A proline marked the center of the site, at the point where a loop ran into a β-strand. It belonged to the target, a DUF3757 domain-containing protein from Gilliamella, of which the sequence here may cover a single domain.

Target sequence: MKGKRLYSTMIAIACLASVFSVNAYQIDCPKEMSFKIKFEEIPEGWEISEDKTYTSSFSTLGLFHDKPALKASLVPAKGTIDGQQQKLIWEVNHVKDTVPYYVVCQYGSGVAITKKIDLSMKSCWAVYSEDKDGKQGALHCSVNEAKNLH

Starting minibinder, 74 residues: MKKREFYSERFTYKGRNWAAVFIREEDDPNWRLAVVPVFAQFPPDFDGTDDIYDEGVSDEEKEELLAIARRLER

Here is the predicted structure of the unmutated complex.
């Protein structure tokens, strides 16, 4: 009686301690991206003039259905537009399929990075901020549907 | 330029996915309609006239799309 119940209690506590359910989370776009240009081929008799590191600043973010290389940019479910300021809210639920959504962080010079959005999320929205060190954007996602967001 | 608000509703027409985008200025009781393919770039170049933002749509299909999309207004 006593040992089995105590073991089951400790197992339940351990399971609760390992609860990693995510109701909301945030993906931060880096303020800057550093990169180098790599040439696939350099013609015979030529060499690279300069091996230089470039820096591009964050520009904007967007959502895609499936990998961004497929170019399926997602239309927001709702939002507001106030001059150049935009508040955009996306639906990312999987009512029709289980194909994941991706966030893309875009930078100057055509630089972009991407990350898969957790399949359990149902809505996401963009938050932009700017300080003396530059512009930053973050994607916030929630298990709540977009129609419950304001 | 005044603040605008919008919402969208997805629908299917002839095997393609579309979005009805309803947009208005904050004091306007009327929603203007833009119909775009789902996964189109946003926002559309909306000038306040109801329209389809896709070059591949015939005049007959445009009329049908606008009628279907308008019924989705909240």
């Amino acid at each position: 009686m006593k040992g089995k119940r105590l073991y089951s209690t400790m197992i339940a506590i351990a399971c609760l301690a390992s609860v990693f359910s995510v109701n909301a989370y945030q993906i931060d776009c880096p303020k800057e991206m550093s990169f180098k240009i790599k040439f696939e081929e350099i013609p015979e008799g030529w060499e690279i003039s300069e091996d230089k590191t470039y820096t591009s600043s964050f520009s904007t973010l967007g959502l895609f259905h499936d990998k961004p290389a497929l170019k399926a940019s997602l239309v927001p479910a709702k939002g507001t537009i106030d001059g150049q300021q935009q508040k955009l809210i996306w639906e990312v639920n999987h009512v029709k399929d289980t194909v994941p959504y991706y966030v893309v962080c875009q930078y100057g010079s055509g630089v972009a990075i991407t990350k898969k959005i957790d399949l359990s999320m149902k809505s996401c929205w963009a938050v932009y901020s700017e300080d003396k060190d530059g512009k930053q954007g973050a994607l916030h996602c929630s298990v709540n549907e977009a129609k419950n967001l304001h | 330029m005044k603040k605008r608000e919008f919402y969208s509703e997805r629908f299917t027409y002839k095997g393609r996915n579309w979005a009805a985008v309803f947009i208005r200025e904050e004091d306007d009781p009327n929603w203007r309609l833009a119909v775009v393919p789902v996964f189109a770039q946003f926002p559309p170049d909306f000038d306040g006239t109801d329209d389809i933002y896709d070059e591949g749509v015939s005049d007959e299909e445009k009329e049908e799309l606008l009628a279907i999309a308008r019924r989705l207004e909240r």

All structures were modeled, and every effect on binding is a computed estimate that has not been tested by experiment.

At the start, the binder's first strand paired with that target strand: binder R4, F6 and S8 made backbone hydrogen bonds to target I81, G79 and A77. A binder loop supplied further contacts through F39, F42 and P43. Throughout, residues numbered 65 or higher are the target's, and the rest are the binder's. Each design was compared with the working design, the best found up to that point.

## Design 1: position 6

Replacing F with Y at position 6 was strongly disfavored by the calculation. On the binder's first strand, F6 had nestled among target P76, K78, G79, I81 and L88, whereas the tyrosine variant could not be placed reliably. Tyrosine adds only a hydroxyl, so this largely nonpolar pocket may have lacked either room or a hydrogen-bond partner for it.

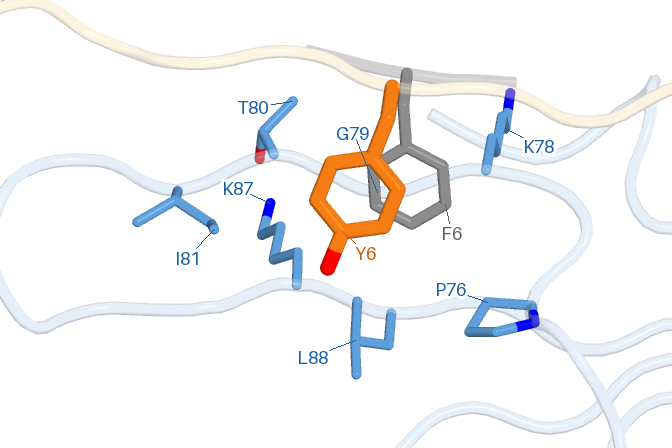
F to Y at position 6, with the old side chain gray, the new one orange and target residues, including P76, I81 and L88, blue. Dashes in these pictures mark polar contacts in a single prediction; a bond that most other predictions lack is treated as absent in the text.

## Design 2: position 36

V to M at position 36 was predicted to stabilize the complex. From the binder's third strand, valine had only grazed target V75, while methionine settled against it. The longer, flexible side chain probably closed a gap between nonpolar surfaces. This became the working design.

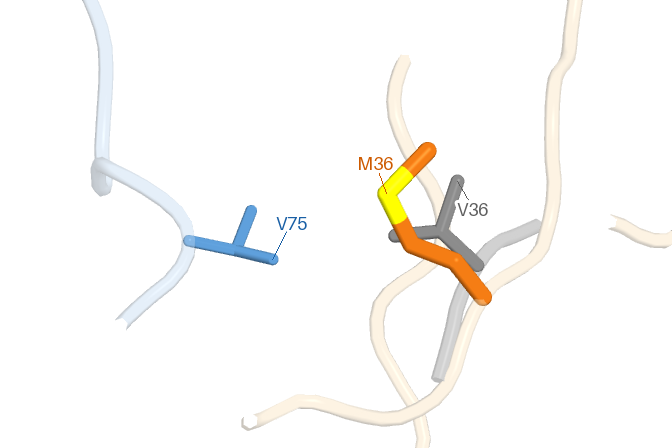
V to M at position 36, beside target V75.

## Design 3: positions 39 and 42

F to L at both positions 39 and 42 ranked worse. In the binder loop, L39 kept target H65 and L74 but lost A72, and L42 still met P76. Smaller side chains may have covered the surface less fully, though the cost could not be assigned to either replacement. Both phenylalanines stayed.

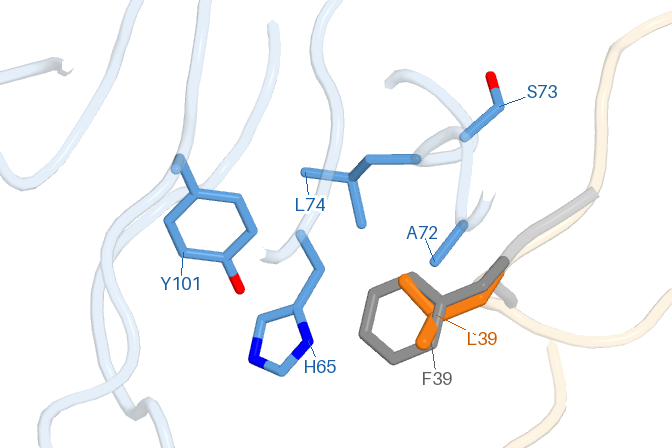
F to L at position 39, with target H65, A72 and L74.

## Design 4: position 38

V to A at position 38 left the ranking essentially unchanged and was not kept. With either side chain, this binder loop residue hydrogen-bonded to the backbone of target V75 through its own backbone. Valine's extra methyl groups had apparently contributed little.

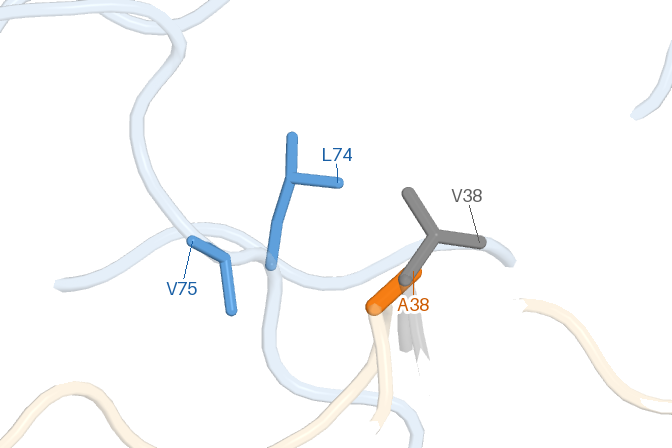
V to A at position 38, near target L74 and V75.

## Design 5: position 8

S to L at position 8 was far inferior by the score. Binder S8 had paired with target A77 while its hydroxyl bonded to the backbone of P76. With leucine, no trustworthy arrangement of the complex emerged. Losing the hydroxyl, crowding the paired strands, or both could have been responsible.

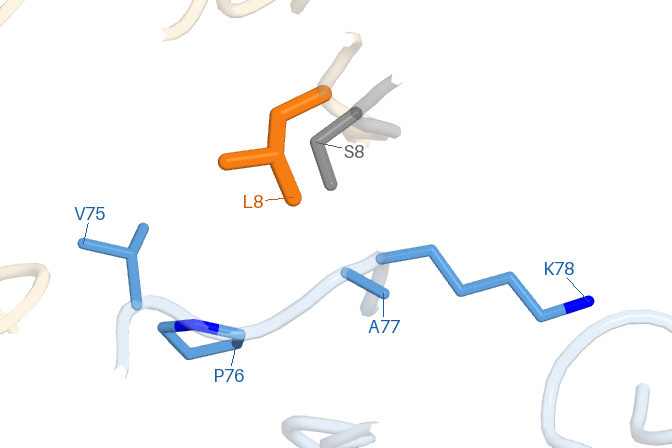
S to L at position 8, alongside target V75, P76, A77 and K78.

## Design 6: position 39

With F to E at position 39, the design ranked about level with the working design. The ring had contacted target H65, A72 and L74, and glutamate retained only A72. Binder R4 also lost its packing against target I81, and binder A40 its backbone bond to S73. The contacts did not explain why these losses cost so little. F39 was retained.

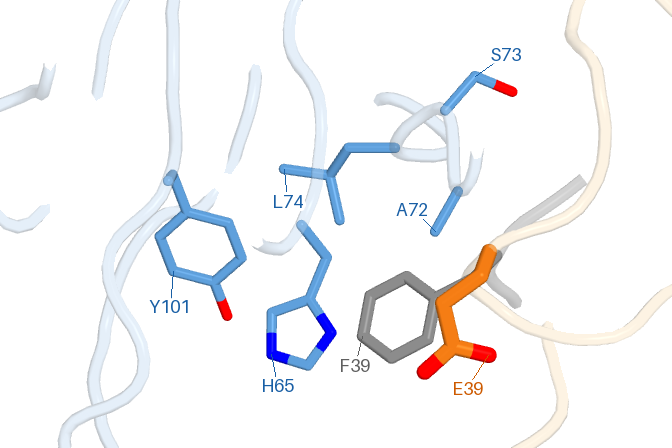
F to E at position 39, facing target H65, A72, S73 and L74.

## Design 7: positions 17 and 52

The calculation favored N to E at position 17 combined with I to V at position 52. Neither position, the former on the binder's second strand and the latter in a loop, touched the target consistently before or after. Binder F39 gained a contact with target S73, but the reason for the improvement was unclear, and neither replacement could be credited alone. Both were carried forward.

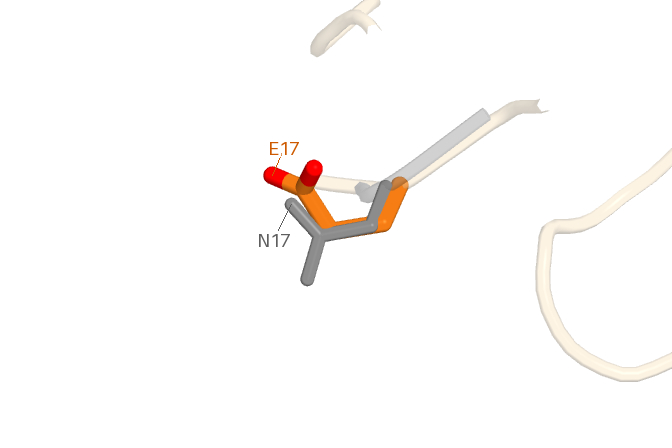
N to E at position 17, with no target residue near enough to draw.

## Design 8: positions 6 and 39

F to L at position 6, with F to D at position 39, was predicted to weaken binding greatly. L6 held on to target K78 and G79 but no longer reached P76, I81 or L88, and D39 merely brushed A72 and S73. Hydrogen bonds from binder R10 to target E91 and from A40 to S73 also disappeared. An underfilled pocket was a plausible cause, although the aspartate may have shared the blame.

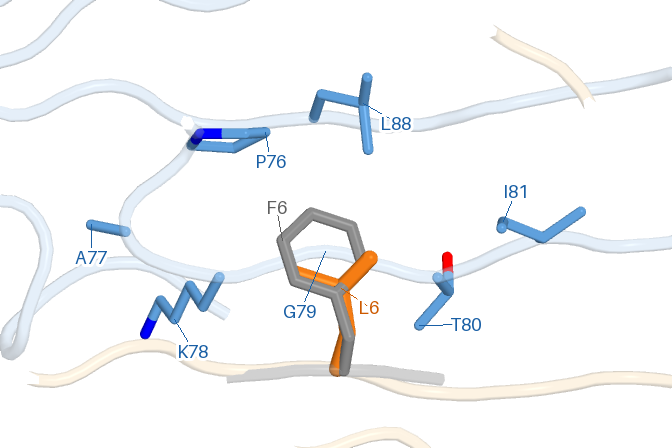
F to L at position 6, among target P76, K78, G79, I81 and L88.

## Design 9: position 38

V to L at position 38 was predicted to strengthen binding. Leucine preserved the backbone bond to target V75 and added side-chain contact with L74. This fitted the neutral result with alanine: both shorter residues seemed to fall short of a nonpolar neighbor that leucine could reach. L38 joined the working design.

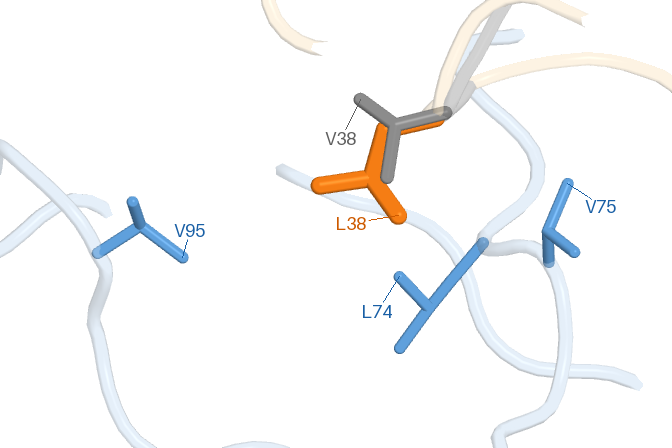
V to L at position 38, with target L74, V75 and V95.

## Design 10: positions 23 and 39

I to L at position 23 and F to Y at position 39 together made no appreciable difference to the ranking. On the binder's second strand, either residue at 23 only skimmed target I81. Y39 kept the ring's contacts with H65, A72 and L74 and added a hydrogen bond to H65, perhaps one worth little more than the bonds to water it displaced. Neither replacement was adopted.

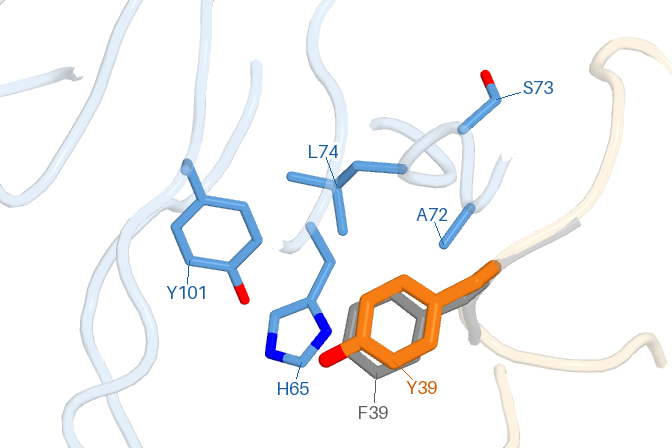
F to Y at position 39, next to target H65, A72 and L74.

## Design 11: positions 10 and 38

R to Y at position 10, paired with L to W at position 38, ranked far worse. On the binder's first strand, R10 had bonded to the backbone of target E91 and rested against V95; tyrosine bonded to the V75 backbone instead. W38 kept leucine's contacts and added H65, while binder S8 gained packing against A77. The lost arginine contacts or the indole's bulk may have outweighed these gains.

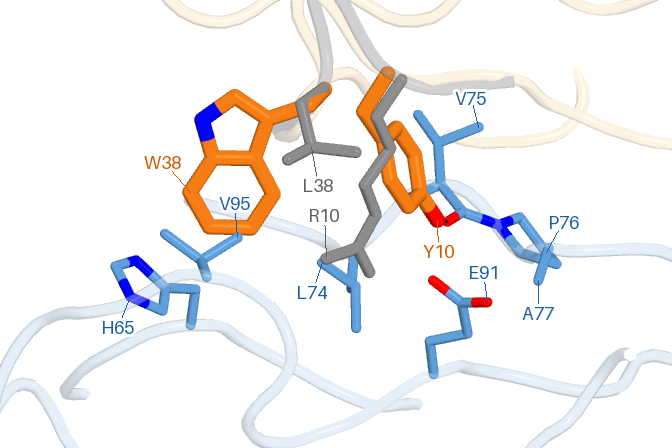
L to W at position 38 and R to Y at position 10, with target H65, L74, V75, E91 and V95.

## Design 12: position 42

F to Q at position 42 was predicted to destabilize the complex. The ring had lain across target V75, P76 and I81, whereas glutamine found no lasting contact. Neighboring binder P43 also left I81, although F39 picked up Y101. A polar amide was presumably a poor cover for this hydrophobic patch.

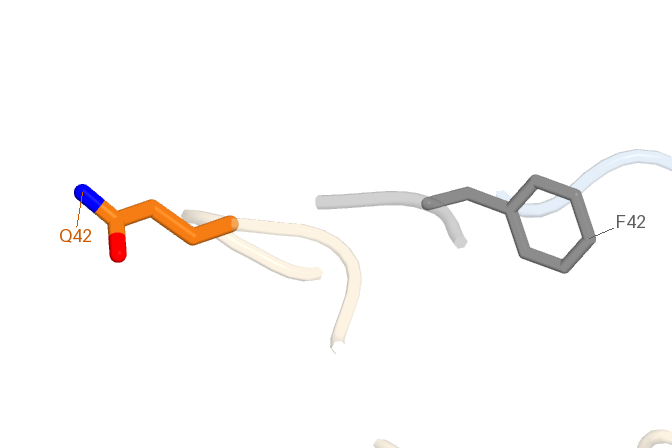
F to Q at position 42, with the old binder laid onto the new pose and no target residue close enough to draw.

## Design 13: positions 38 and 43

The calculation heavily disfavored L to W at position 38 together with P to M at position 43. W38 lost both target L74 and the backbone bond to V75, keeping only glancing contacts. M43 made no stable contact, and binder P44 took over at I81. The bonds from binder R10 to E91 and from A40 to S73 were lost too. Added bulk, the removal of a rigid proline, or both probably rearranged the loop.

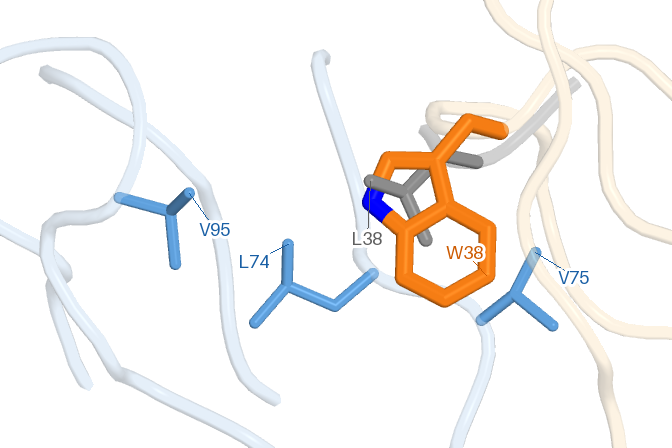
L to W at position 38, near target L74, V75 and V95.

## Design 14: position 6

F to D at position 6 ranked far worse than the working design. No dependable pose was found, so there were no new contacts to inspect. Aspartate is short and charged, and it probably could neither fill the space between target P76, I81 and L88 nor shed its water cheaply there.

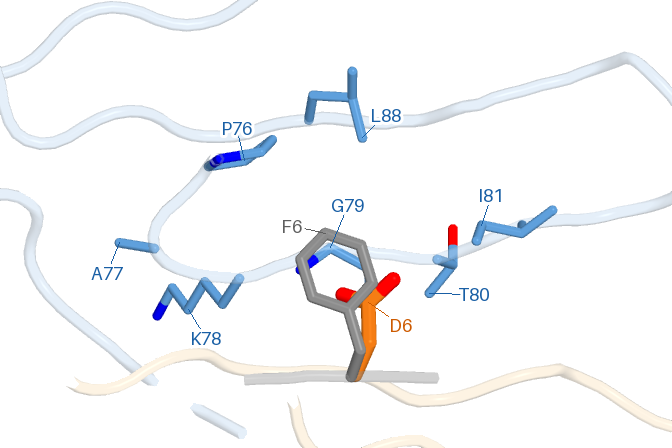
F to D at position 6, with the variant laid onto the earlier design's pose near target P76, I81 and L88.

## Design 15: position 17

E to Y at position 17 was roughly neutral by the score. In the working design, binder E17 by now touched target V95 and formed a salt bridge with K96. Tyrosine lay against both and bonded to the K96 backbone, while binder F42 lost V75. One set of interactions appeared to substitute for the other, and E17 stayed.

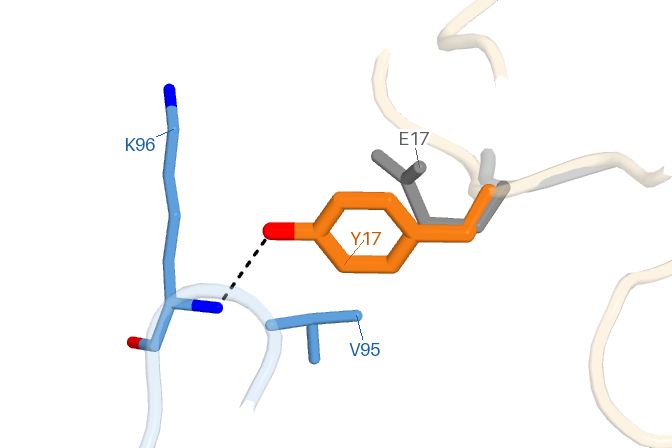
E to Y at position 17, beside target V95 and K96.

## Design 16: position 39

F to G at position 39 was predicted to destabilize the complex severely. Contacts with target H65, A72 and L74 gave way to a faint touch on S73. Binder R10 and A40 lost their hydrogen bonds to the target and F42 left I81, though Y7 gained K78. Since glutamate had been tolerated here, the missing ring alone seemed an insufficient explanation; glycine's flexibility may have loosened the whole loop.

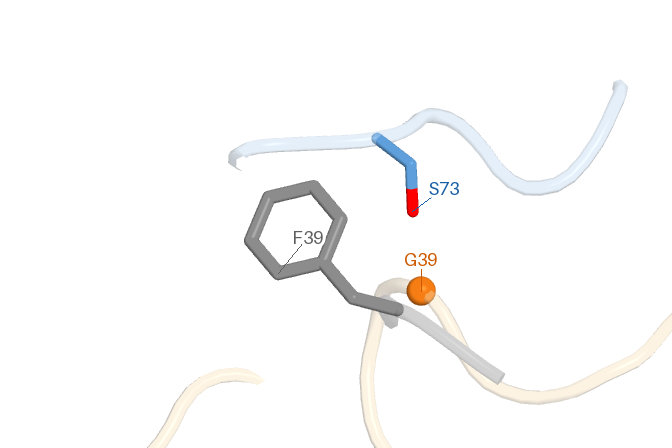
F to G at position 39 near target S73, with the old binder laid onto the new pose.

## Design 17: position 36

The reversion of M to V at position 36 was inferior by the score. This time both side chains sat against target V75, so the contacts did not account for the difference. The result nevertheless agreed with the earlier preference for methionine, which may have fitted more snugly. M36 remained.

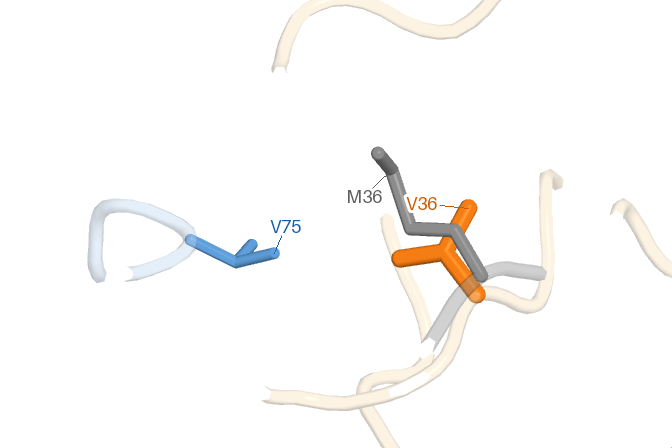
M to V at position 36, next to target V75.

## Design 18: positions 6 and 8

F to W at position 6 plus S to I at position 8 was predicted to weaken binding sharply. W6 retained the pocket contacts, adding target T80 and a hydrogen bond to the P76 backbone. I8 lay against P76 and A77 but lacked serine's hydroxyl bond. Elsewhere, binder A19 lost V75 and F42 lost I81. The larger residues may have pushed neighboring parts of the interface apart, but their effects could not be separated.

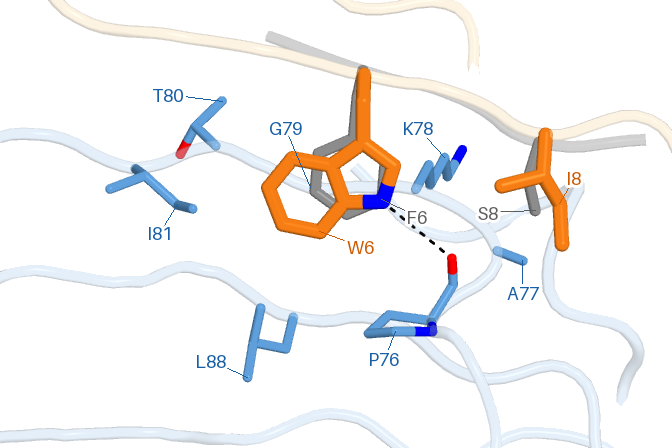
F to W at position 6 and S to I at position 8, with target P76 through I81 and L88.

## Design 19: position 10

R to H at position 10 ranked worse. Histidine met target H94 but gave up arginine's bond to the E91 backbone and its contact with V95. Like tyrosine before it, histidine probably could not reproduce the reach of arginine's long, flexible hydrogen-bond donor.

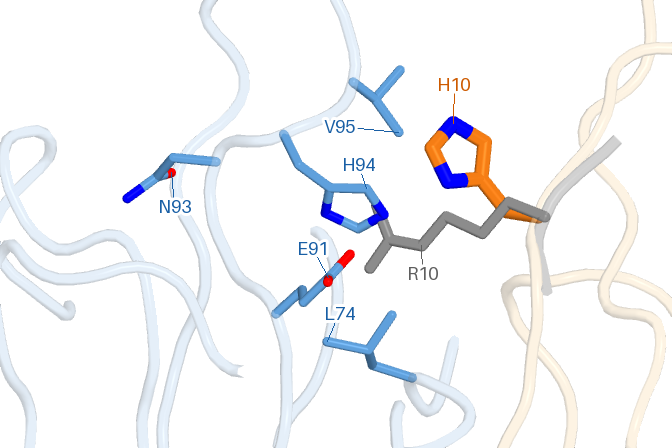
R to H at position 10, with target E91, H94 and V95.

## The resulting binder

Design 9 was the best overall and ranked far better than the start. It carried N to E at position 17, V to M at position 36, V to L at position 38 and I to V at position 52.

Final sequence: MKKREFYSERFTYKGREWAAVFIREEDDPNWRLAVMPLFAQFPPDFDGTDDVYDEGVSDEEKEELLAIARRLER

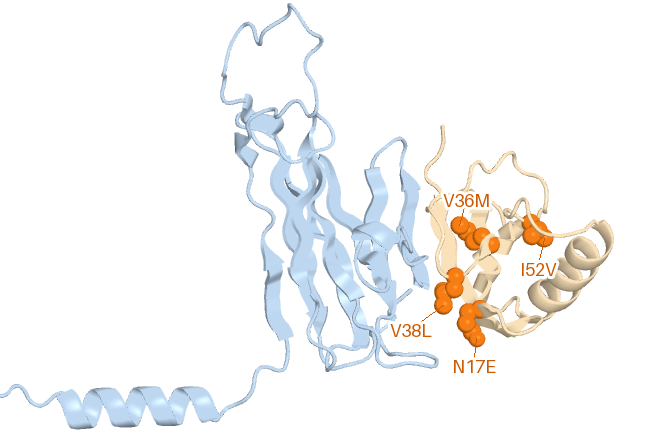
The whole final complex, with the target pale blue, the binder pale orange and side chains that differ from the start as orange spheres.

## What the predictions favored

The predictions favored a binder strand paired with target A77 to I81. On it, position 6 called for phenylalanine between P76, I81 and L88, position 8 for a small serine bonding to the P76 backbone, and position 10 for arginine reaching E91. Every design that altered one of these ranked lower.

Beside the strand, they favored nonpolar side chains of sufficient reach: binder M36 against target V75, L38 against L74, and F42 across V75, P76 and I81, with P43 alongside. Position 39 was more permissive, accepting phenylalanine, glutamate or, in a paired replacement, tyrosine. Position 17, near target V95 and K96, took glutamate or tyrosine about equally well.

The calculation argued against polar groups at positions 6 and 42, bulky aliphatic residues at 8 and glycine at 39. Tryptophan at 6 or 38 appeared only in paired replacements, all strongly disfavored, even when it touched more of the target. Added contact was most promising when it left the strand pairing and the loop's fit intact.